Designing a minibinder against a DUF86 domain-containing protein

The most distinctive residue at this site is an arginine on one of the target's helices, which the starting binder surrounds with a proline, a tyrosine and an aspartate. It offers both a positive charge to pair with and a long side chain to lie against. The target is a DUF86 domain-containing protein from Planctomycetota, and the binder is a 91-residue minibinder. Nothing here has been assayed, so all structures and effects on binding are a model's predictions.

Target sequence: MRRDPDRDDGAYLWDMLRHAEELVRIAGSRTIEDLKSDRIFRLAVERLIEIIGEASRSVGDETRRRHANIQWRAIEAQRHVLAHEYGDIDVHKIWRVVTTHVPELIEQLRPIVPDPPPDPLPEE

Starting design: GEPRLSLEEIIAQIERYGKNNPALARAFREFLRAVKRGEDPRKVRRAIERRLEKEDPRAYDFFWPYAEDLIPYAGEITDEHIERVERIARR

Folding the sequences together gives this model.
């Protein structure tokens, strides 16, 4: 595997930011009722949360320590909201991620994401 | 899931995030004290989570992932760990 930790972490950070911004964009003026009733919207939200969490999990420990103001563990854990330990999805938890946590993450990521964007991440 | 953080890293993050969230800090103090006394960590976690989910959903969102991560370390929690969290919970 041809990975450069500094370049790879930058790509993961950029990937987190890109998908966080996409999530806010698709949420737009929608409400929690749309999350309950619009299956396509809900699936898109869930997938974006999962992608952000996967990218966050891939960021190296040194980078995480350098940017400890970001709540790395909580971001990773947000994807588990989708598969609650009893199998029951709580739309209120998802909506807090969309309306509170993701906007905060965007503010935290913008100052540290490389300019220009790094090379695309390898496909899994 | 898989714990990524060491016990020391978990405690340090609790200190960092609890400084600005008194409900979160008090929840971790309660959890660590109960676990140190030998109470079942999963039972303690559920009781605290149930309360936080109603009273402070934001604190709940940050409590449960670290509480989950602490479970494998329950036998390693020391009085020093508890004291560190107590200092921030008193603020």
């Amino acid at each position: 595997m041809r990975r450069d930790p500094d370049r790879d972490d930058g790509a993961y950070l950029w990937d987190m930011l890109r998908h966080a911004e996409e999530l806010v964009r698709i949420a737009g003026s929608r409400t929690i009722e749309d999350l309950k009733s619009d299956r396509i919207f809900r699936l898109a939200v869930e997938r974006l949360i999962e992608i952000i969490g996967e990218a966050s999990r891939s960021v190296g420990d040194e980078t995480r320590r350098r940017h400890a103001n970001i709540q790395w563990r909580a971001i990773e854990a947000q994807r588990h909201v989708l598969a609650h330990e009893y199998g029951d999805i709580d739309v209120h938890k998802i909506w807090r991620v969309v309306t509170t946590h993701v906007p905060e993450l965007i503010e935290q990521l913008r100052p540290i994401v490389p300019d220009p964007p790094p090379d695309p991440l390898p496909e899994e | 899931g898989e714990p990524r953080l060491s016990l020391e890293e978990i405690i340090a993050q609790i200190e960092r995030y609890g400084k600005n969230n008194p409900a979160l800090a008090r929840a971790f103090r309660e959890f660590l004290r109960a676990v140190k006394r030998g109470e079942d960590p999963r039972k303690v976690r559920r009781a605290i989570e149930r309360r936080l989910e109603k009273e402070d959903p934001r604190a709940y969102d940050f409590f449960w992932p670290y509480a989950e991560d602490l479970i494998p370390y329950a036998g390693e929690i020391t009085d020093e760990h508890i004291e560190r969290v107590e200092r921030i919970a008193r603020r």

At the outset, binder helix 4 supplies most of the interface, lying against the target from Gln71 to His80 and from Lys93 to Glu104. Helix 1 meets the target loop around Ala68, and the binder's N-terminal loop reaches target Arg57, Asp61 and Arg64. Each round modifies the working design, meaning the best one so far.

Round 1 makes the replacement Arg58→Tyr in binder helix 4, and the result is a predicted gain. The arginine forms a salt bridge with target Glu104. The tyrosine keeps that partner through a hydrogen bond and also rests against target Thr100, His101 and Glu104, so broader packing probably outweighs the lost charge pair. Elsewhere, binder Arg4 picks up a salt bridge to target Glu76. Tyr58 enters the working design.

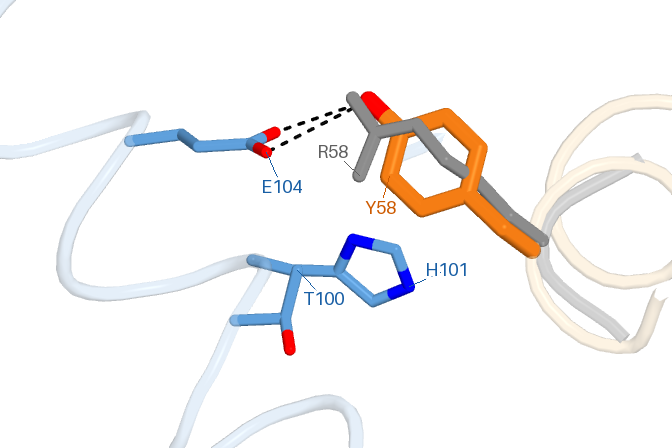
Arg58→Tyr beside target Thr100, His101 and Glu104, with the old side chain gray, the new one orange and target residues blue. These views use one predicted model apiece and draw its polar contacts as dashes; the text follows the consensus of the predictions, so the two can differ.

Round 2 tries Pro57→Leu, next door in helix 4, and is inferior by the score. Both side chains lie against target Arg96. Further off, binder Trp64 gains contact with target Val81, while binder Glu53 loses a salt bridge to target Lys93. That loss may contribute, but the local contacts offer no explanation. Pro57 stays.

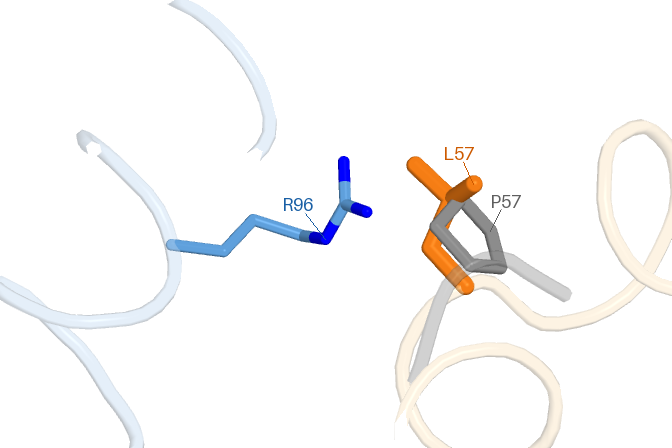
Pro57→Leu beside target Arg96.

In round 3, Asp69→Glu in helix 4 is predicted to be strongly deleterious. The aspartate sits against target Arg73, the arginine described at the top, and forms a salt bridge with it. Glutamate has the same charge and an extra methylene, yet the variant cannot be placed reliably on the target. This suggests that reach matters here as well as charge, and the aspartate is retained.

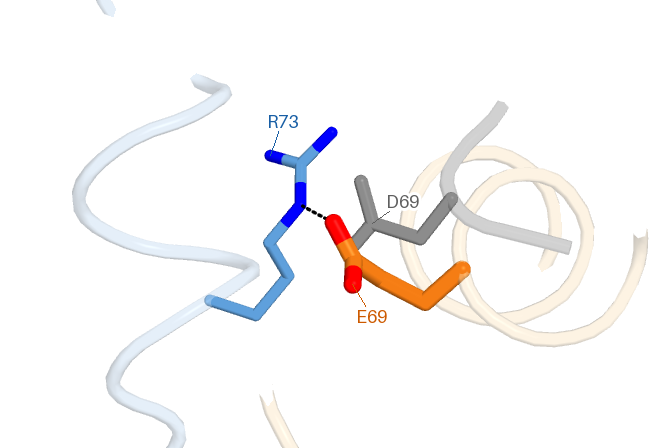
Asp69→Glu next to target Arg73.

Round 4 combines Ile10→Ala in helix 1, Arg42→Glu in helix 3 and Tyr58→Arg in helix 4, for a large predicted loss. No dependable complex emerges. Restoring arginine gives up the tyrosine ring against target Thr100 and His101, although the starting design docks with that same arginine. Binder Ile10 and Arg42 have no stable contact with the target, so any effect of theirs is presumably indirect, perhaps through the binder's fold. The causes cannot be separated, and the set is dropped.

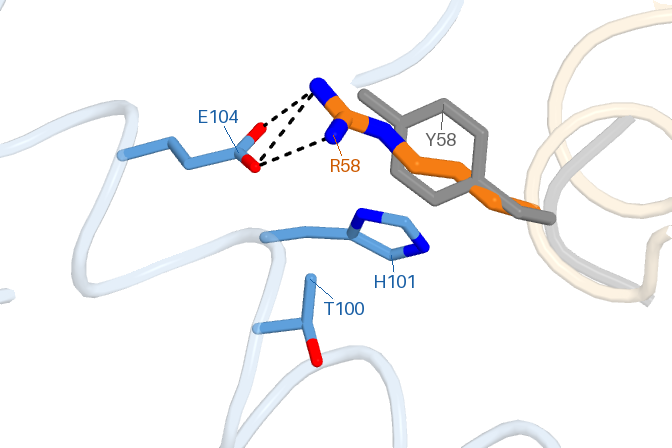
Tyr58→Arg with target Thr100, His101 and Glu104.

Round 5 brings Tyr58→Leu, Tyr60→Leu and Asp61→Asn into helix 4 and is computed to be highly unfavorable. In the working design, Tyr58 hydrogen-bonds to target Glu104 and Tyr60 to target Lys93, while Asp61 pairs with target Arg96 and hydrogen-bonds to His101. Leucine side chains cannot make such bonds, and asparagine lacks the charge for a salt bridge. Stripping so much polar chemistry at once may be why the binding mode becomes uncertain. None of the three is kept.

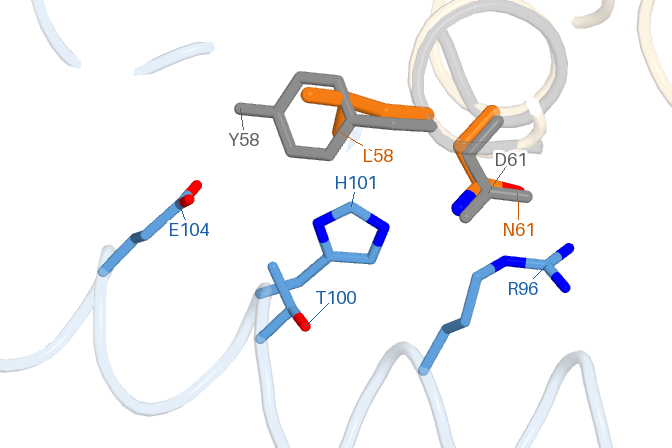
Tyr58→Leu and Asp61→Asn, laid onto the earlier design's pose, near target Arg96, Thr100, His101 and Glu104.

Round 6 combines Tyr17→Lys in helix 1, Arg42→Glu in helix 3 and Phe62→Tyr in helix 4, and is superior by the score. Lys17 gives up the tyrosine's hydrogen bonds to the backbone of target Ala68 and Ile70, but still touches Gln71 and adds a salt bridge to Glu104. Tyr62 preserves the ring's packing against target Gln71, Ala74 and His101 and adds a hydrogen bond to His101. Binder position 42 remains without a lasting target contact.

Around them, binder Gln13 and Tyr66 gain hydrogen bonds to target Gln71, Gln13 also bonds to the backbone of target Ala68, and binder Tyr60 loses its bond to target Lys93. A richer polar network is a plausible reason for the predicted gain, though no single replacement can take the credit. All three are carried forward.

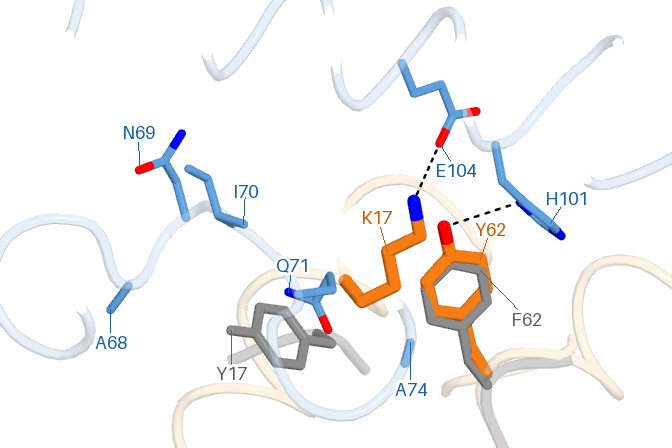
Phe62→Tyr and Tyr17→Lys among target Ala68, Ile70, Gln71, Ala74, His101 and Glu104.

Round 7, Pro57→Arg in helix 4, gives a large predicted loss. The proline rests on target Arg96, whereas the arginine variant finds no convincing placement. Repulsion from target Arg96 and nearby Lys93 is conceivable, but there are no reliable new contacts to confirm it. The working design is unchanged.

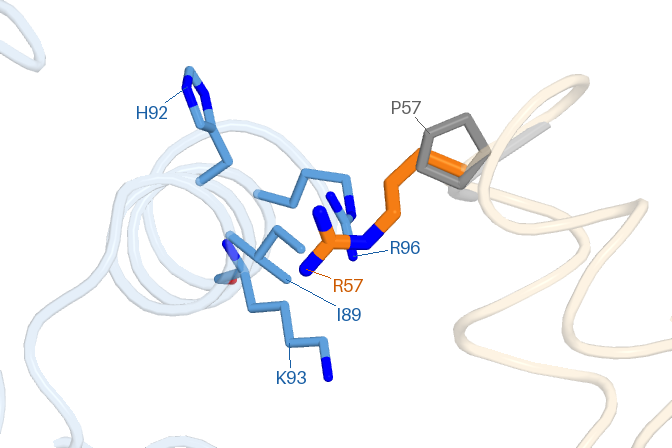
Pro57→Arg, laid onto the earlier design's pose, near target Ile89, His92, Lys93 and Arg96.

Round 8 puts the opposite charge there with Pro57→Glu, which is computed to be very unfavorable. On paper glutamate could pair with target Arg96, but the model again settles on no clear complex. Since both signs fare badly, simple attraction and repulsion cannot account for this position, which may just accommodate charged groups poorly. Proline remains.

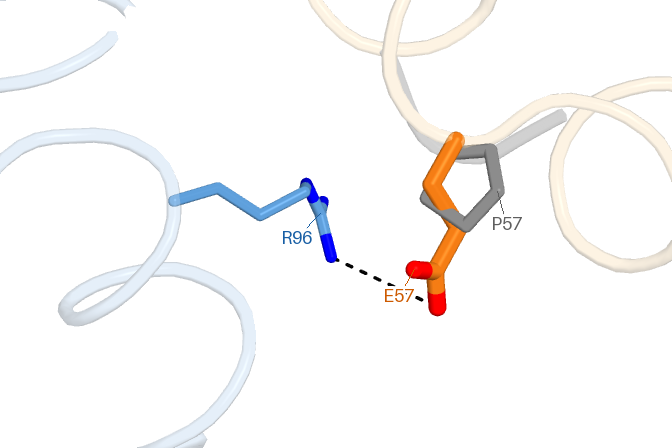
Pro57→Glu alongside target Arg96.

In round 9, Arg16→Trp in helix 1 is predicted to be beneficial. The arginine leans on target Ala68, while the tryptophan covers both Ala68 and Asn69, and its broad, flat ring probably suits this loop better. Neighboring contacts shift too. Binder Leu5 now meets target Arg64, and binder Glu9 forms a salt bridge with Arg64 and touches Arg65. Binder Arg4 loses its bridge to target Asp61 and its packing against Arg64, and binder Gln13 lets go of the Ala68 backbone. Trp16 joins the working design.

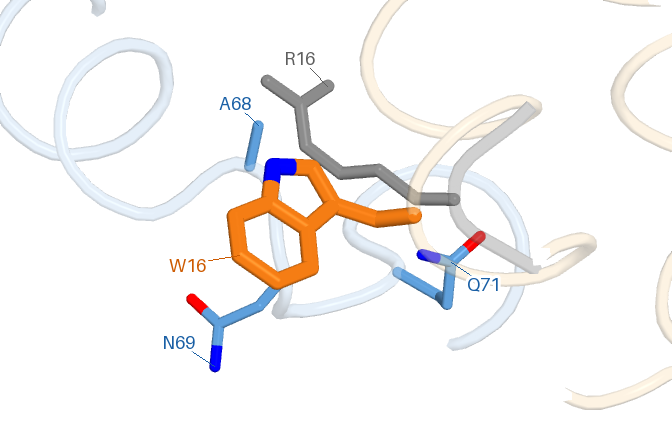
Arg16→Trp by target Ala68, Asn69 and Gln71.

Round 10 makes Arg4→Tyr in the binder's N-terminal loop, and this is computed to be favorable. The arginine hydrogen-bonds to the backbone of target Arg57 and Val59 and pairs with Glu76, but it also sits near the like charge of target Arg64. Tyrosine bonds instead to the backbone of target Ser56 and nestles among Arg57, Arg64, Arg73 and Glu76. The likely advantage is that a neutral ring can lie against arginines without being repelled. Tyr4 is kept.

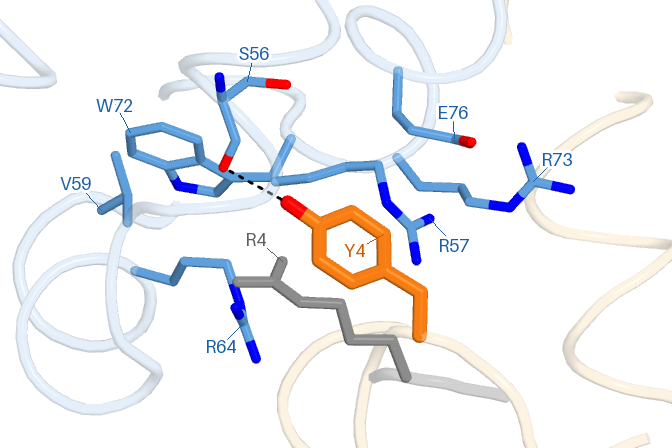
Arg4→Tyr among target Ser56, Arg57, Val59, Arg64, Arg73 and Glu76.

Round 11 tries Tyr60→Phe in helix 4 and is far inferior by the score. By this stage Tyr60 has no persistent contact with the target, and the replacement removes only a hydroxyl, yet the variant has no trustworthy docked arrangement. The contacts do not explain this result. Tyr60 stays.

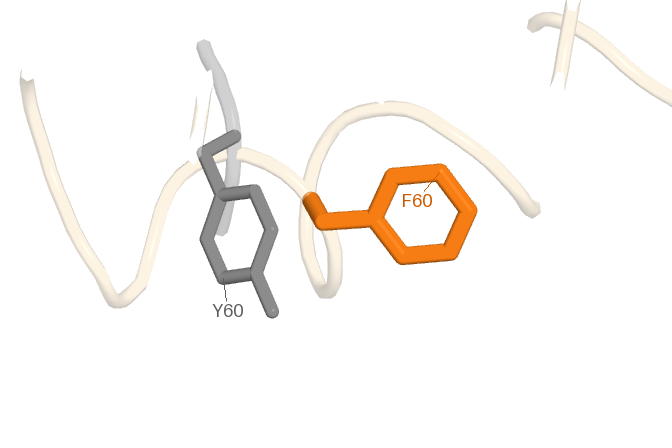
Tyr60→Phe, with no target residue close enough to be drawn.

With Glu53→Ile in helix 3, round 12 produces a large predicted loss. The glutamate forms a salt bridge with target Lys93, which a branched hydrocarbon cannot do, and the variant's position on the target is unresolved. Leaving the lysine without its acidic partner is a reasonable explanation. The working design keeps Glu53.

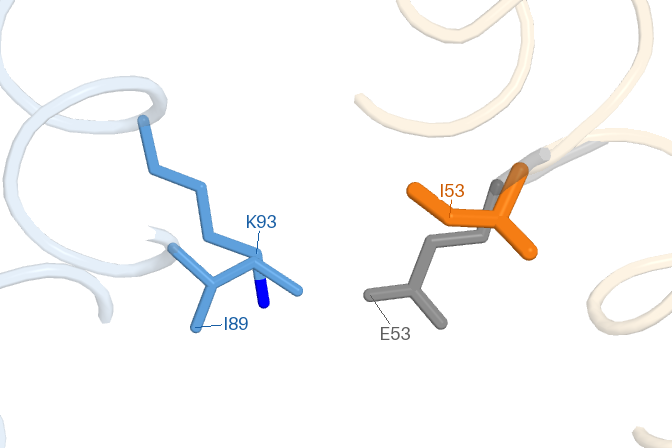
Glu53→Ile, laid onto the earlier design's pose, near target Ile89 and Lys93.

Round 13 joins Arg45→Lys in helix 3 with Tyr60→Phe and Trp64→Gln in helix 4, and is predicted to be neutral. Neither residue at binder position 45 engages the target consistently. The tryptophan's packing against target Ala77 and His80 disappears, and Gln64 and Phe60 only graze target Lys93. Binder Tyr66 gains a hydrogen bond to the backbone of target Trp72, while binder Glu53 loses its bridge to Lys93.

The same Phe60 that is so costly alone is tolerated in this company, for reasons the contacts leave open. The Glu53 bridge also goes without a net penalty, so its loss may be only part of the story in round 12. With no predicted gain, the set is not adopted.

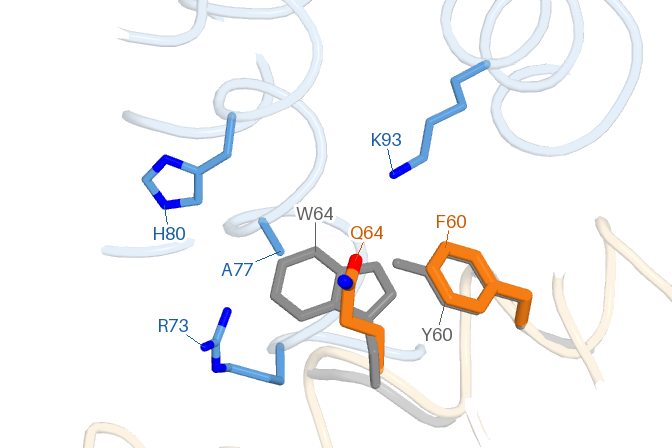
Trp64→Gln and Tyr60→Phe with target Arg73, Ala77, His80 and Lys93.

Round 14 makes Ala12→Ser in helix 1 together with Tyr62→Met and Asp69→Leu in helix 4, and is predicted to be severely deleterious. Ala12 only brushes target Ala68, but the other replacements remove the ring and hydroxyl facing target His101 and the charge paired with Arg73. No credible complex remains. The helix 4 changes look the likelier causes, in keeping with round 3, though neither is isolated here. All three are discarded.

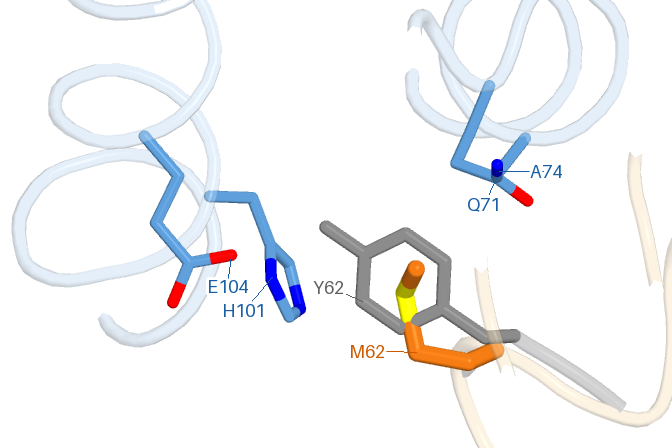
Tyr62→Met, laid onto the earlier design's pose, near target Gln71, Ala74, His101 and Glu104.

Round 15 tries Pro57→Gln in helix 4 and comes out about level by the score. Glutamine maintains the contact with target Arg96 and adds a hydrogen bond to it. Proline therefore appears replaceable, with this neutral polar side chain accepted where leucine, arginine and glutamate are not. The added bond brings no clear predicted benefit, so Pro57 stays.

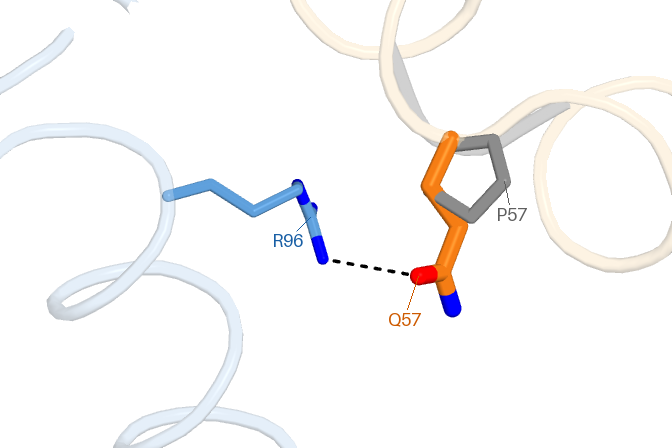
Pro57→Gln next to target Arg96.

In round 16, Tyr66→Phe in helix 4 is computed to be strongly unfavorable. The tyrosine hydrogen-bonds to target Gln71 and the backbone of Arg73 while lying against Arg73 and Ala74. Phenylalanine retains only the packing against Arg73. Because the two differ by just the hydroxyl, its hydrogen bonds very likely help anchor this part of the helix. Tyr66 is retained.

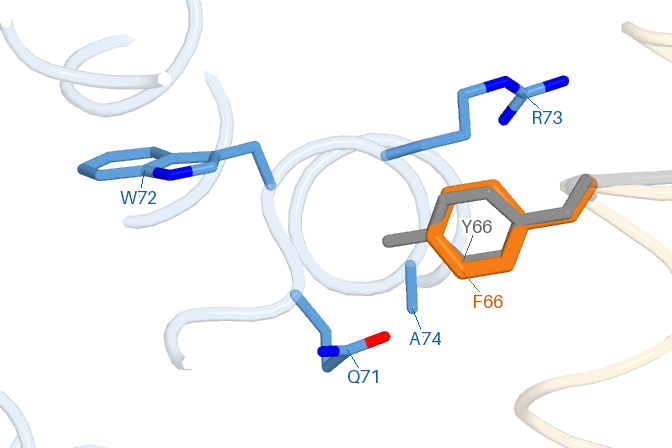
Tyr66→Phe beside target Gln71, Trp72, Arg73 and Ala74.

Round 17 combines Leu5→Arg in the N-terminal loop, Glu9→Asp in helix 1 and Tyr58→His in helix 4, and the outcome is a large predicted loss. The variant cannot be docked with any certainty, so only the old contacts offer clues. Arg5 would bring positive charge to where leucine touches target Arg64 and Arg73, Asp9 would shorten the acid that reaches Arg64, and His58 would offer a smaller ring to target Thr100, His101 and Glu104. Any of these could contribute, and none is kept.

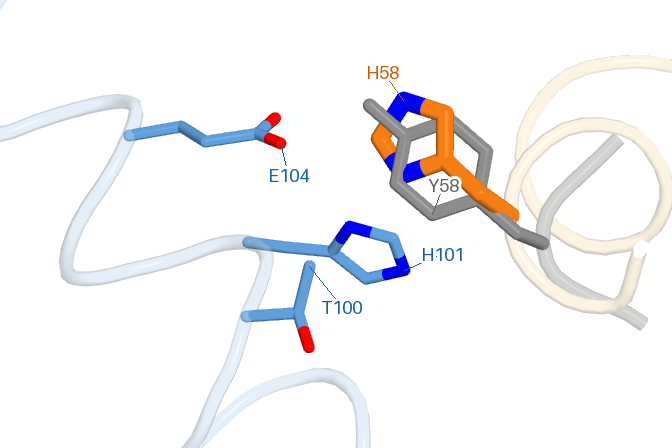
Tyr58→His with target Thr100, His101 and Glu104.

The best design overall is the one from round 10, carrying Arg4→Tyr, Arg16→Trp, Tyr17→Lys, Arg42→Glu, Arg58→Tyr and Phe62→Tyr. It is far superior to the start by the score, and its interface is predicted with confidence.

Final design: GEPYLSLEEIIAQIEWKGKNNPALARAFREFLRAVKRGEDPEKVRRAIERRLEKEDPYAYDYFWPYAEDLIPYAGEITDEHIERVERIARR

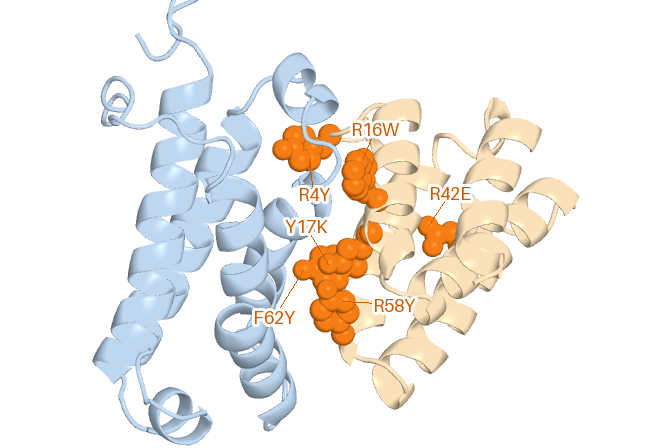
The whole final complex, with the target pale blue, the binder pale orange and the side chains that differ from the start as orange spheres.

Against this target, the predictions favor aromatic side chains that combine packing with hydrogen bonding. On binder helix 4, that means Tyr58 against target Thr100, His101 and Glu104, and Tyr66 with its hydroxyl bonded to target Gln71 and the Arg73 backbone. Binder Tyr62 at target His101 fits the pattern, although it and Lys17, which pairs with target Glu104, are supported only as part of a group. Toward the binder's N-terminus, the model prefers rings to arginines, with Tyr4 among the target's own arginines and Trp16 over its Ala68 and Asn69.

The favored design also sets acids opposite the target's basic residues: binder Glu9 at Arg64, Glu53 at Lys93, Asp61 at Arg96 and Asp69 at Arg73. Binder position 57 does best with proline or glutamine. The predictions argue against leucine or a charged residue there, against lengthening Asp69, against isoleucine at position 53, and against removing the hydroxyl of Tyr66 or, as a lone replacement, that of Tyr60.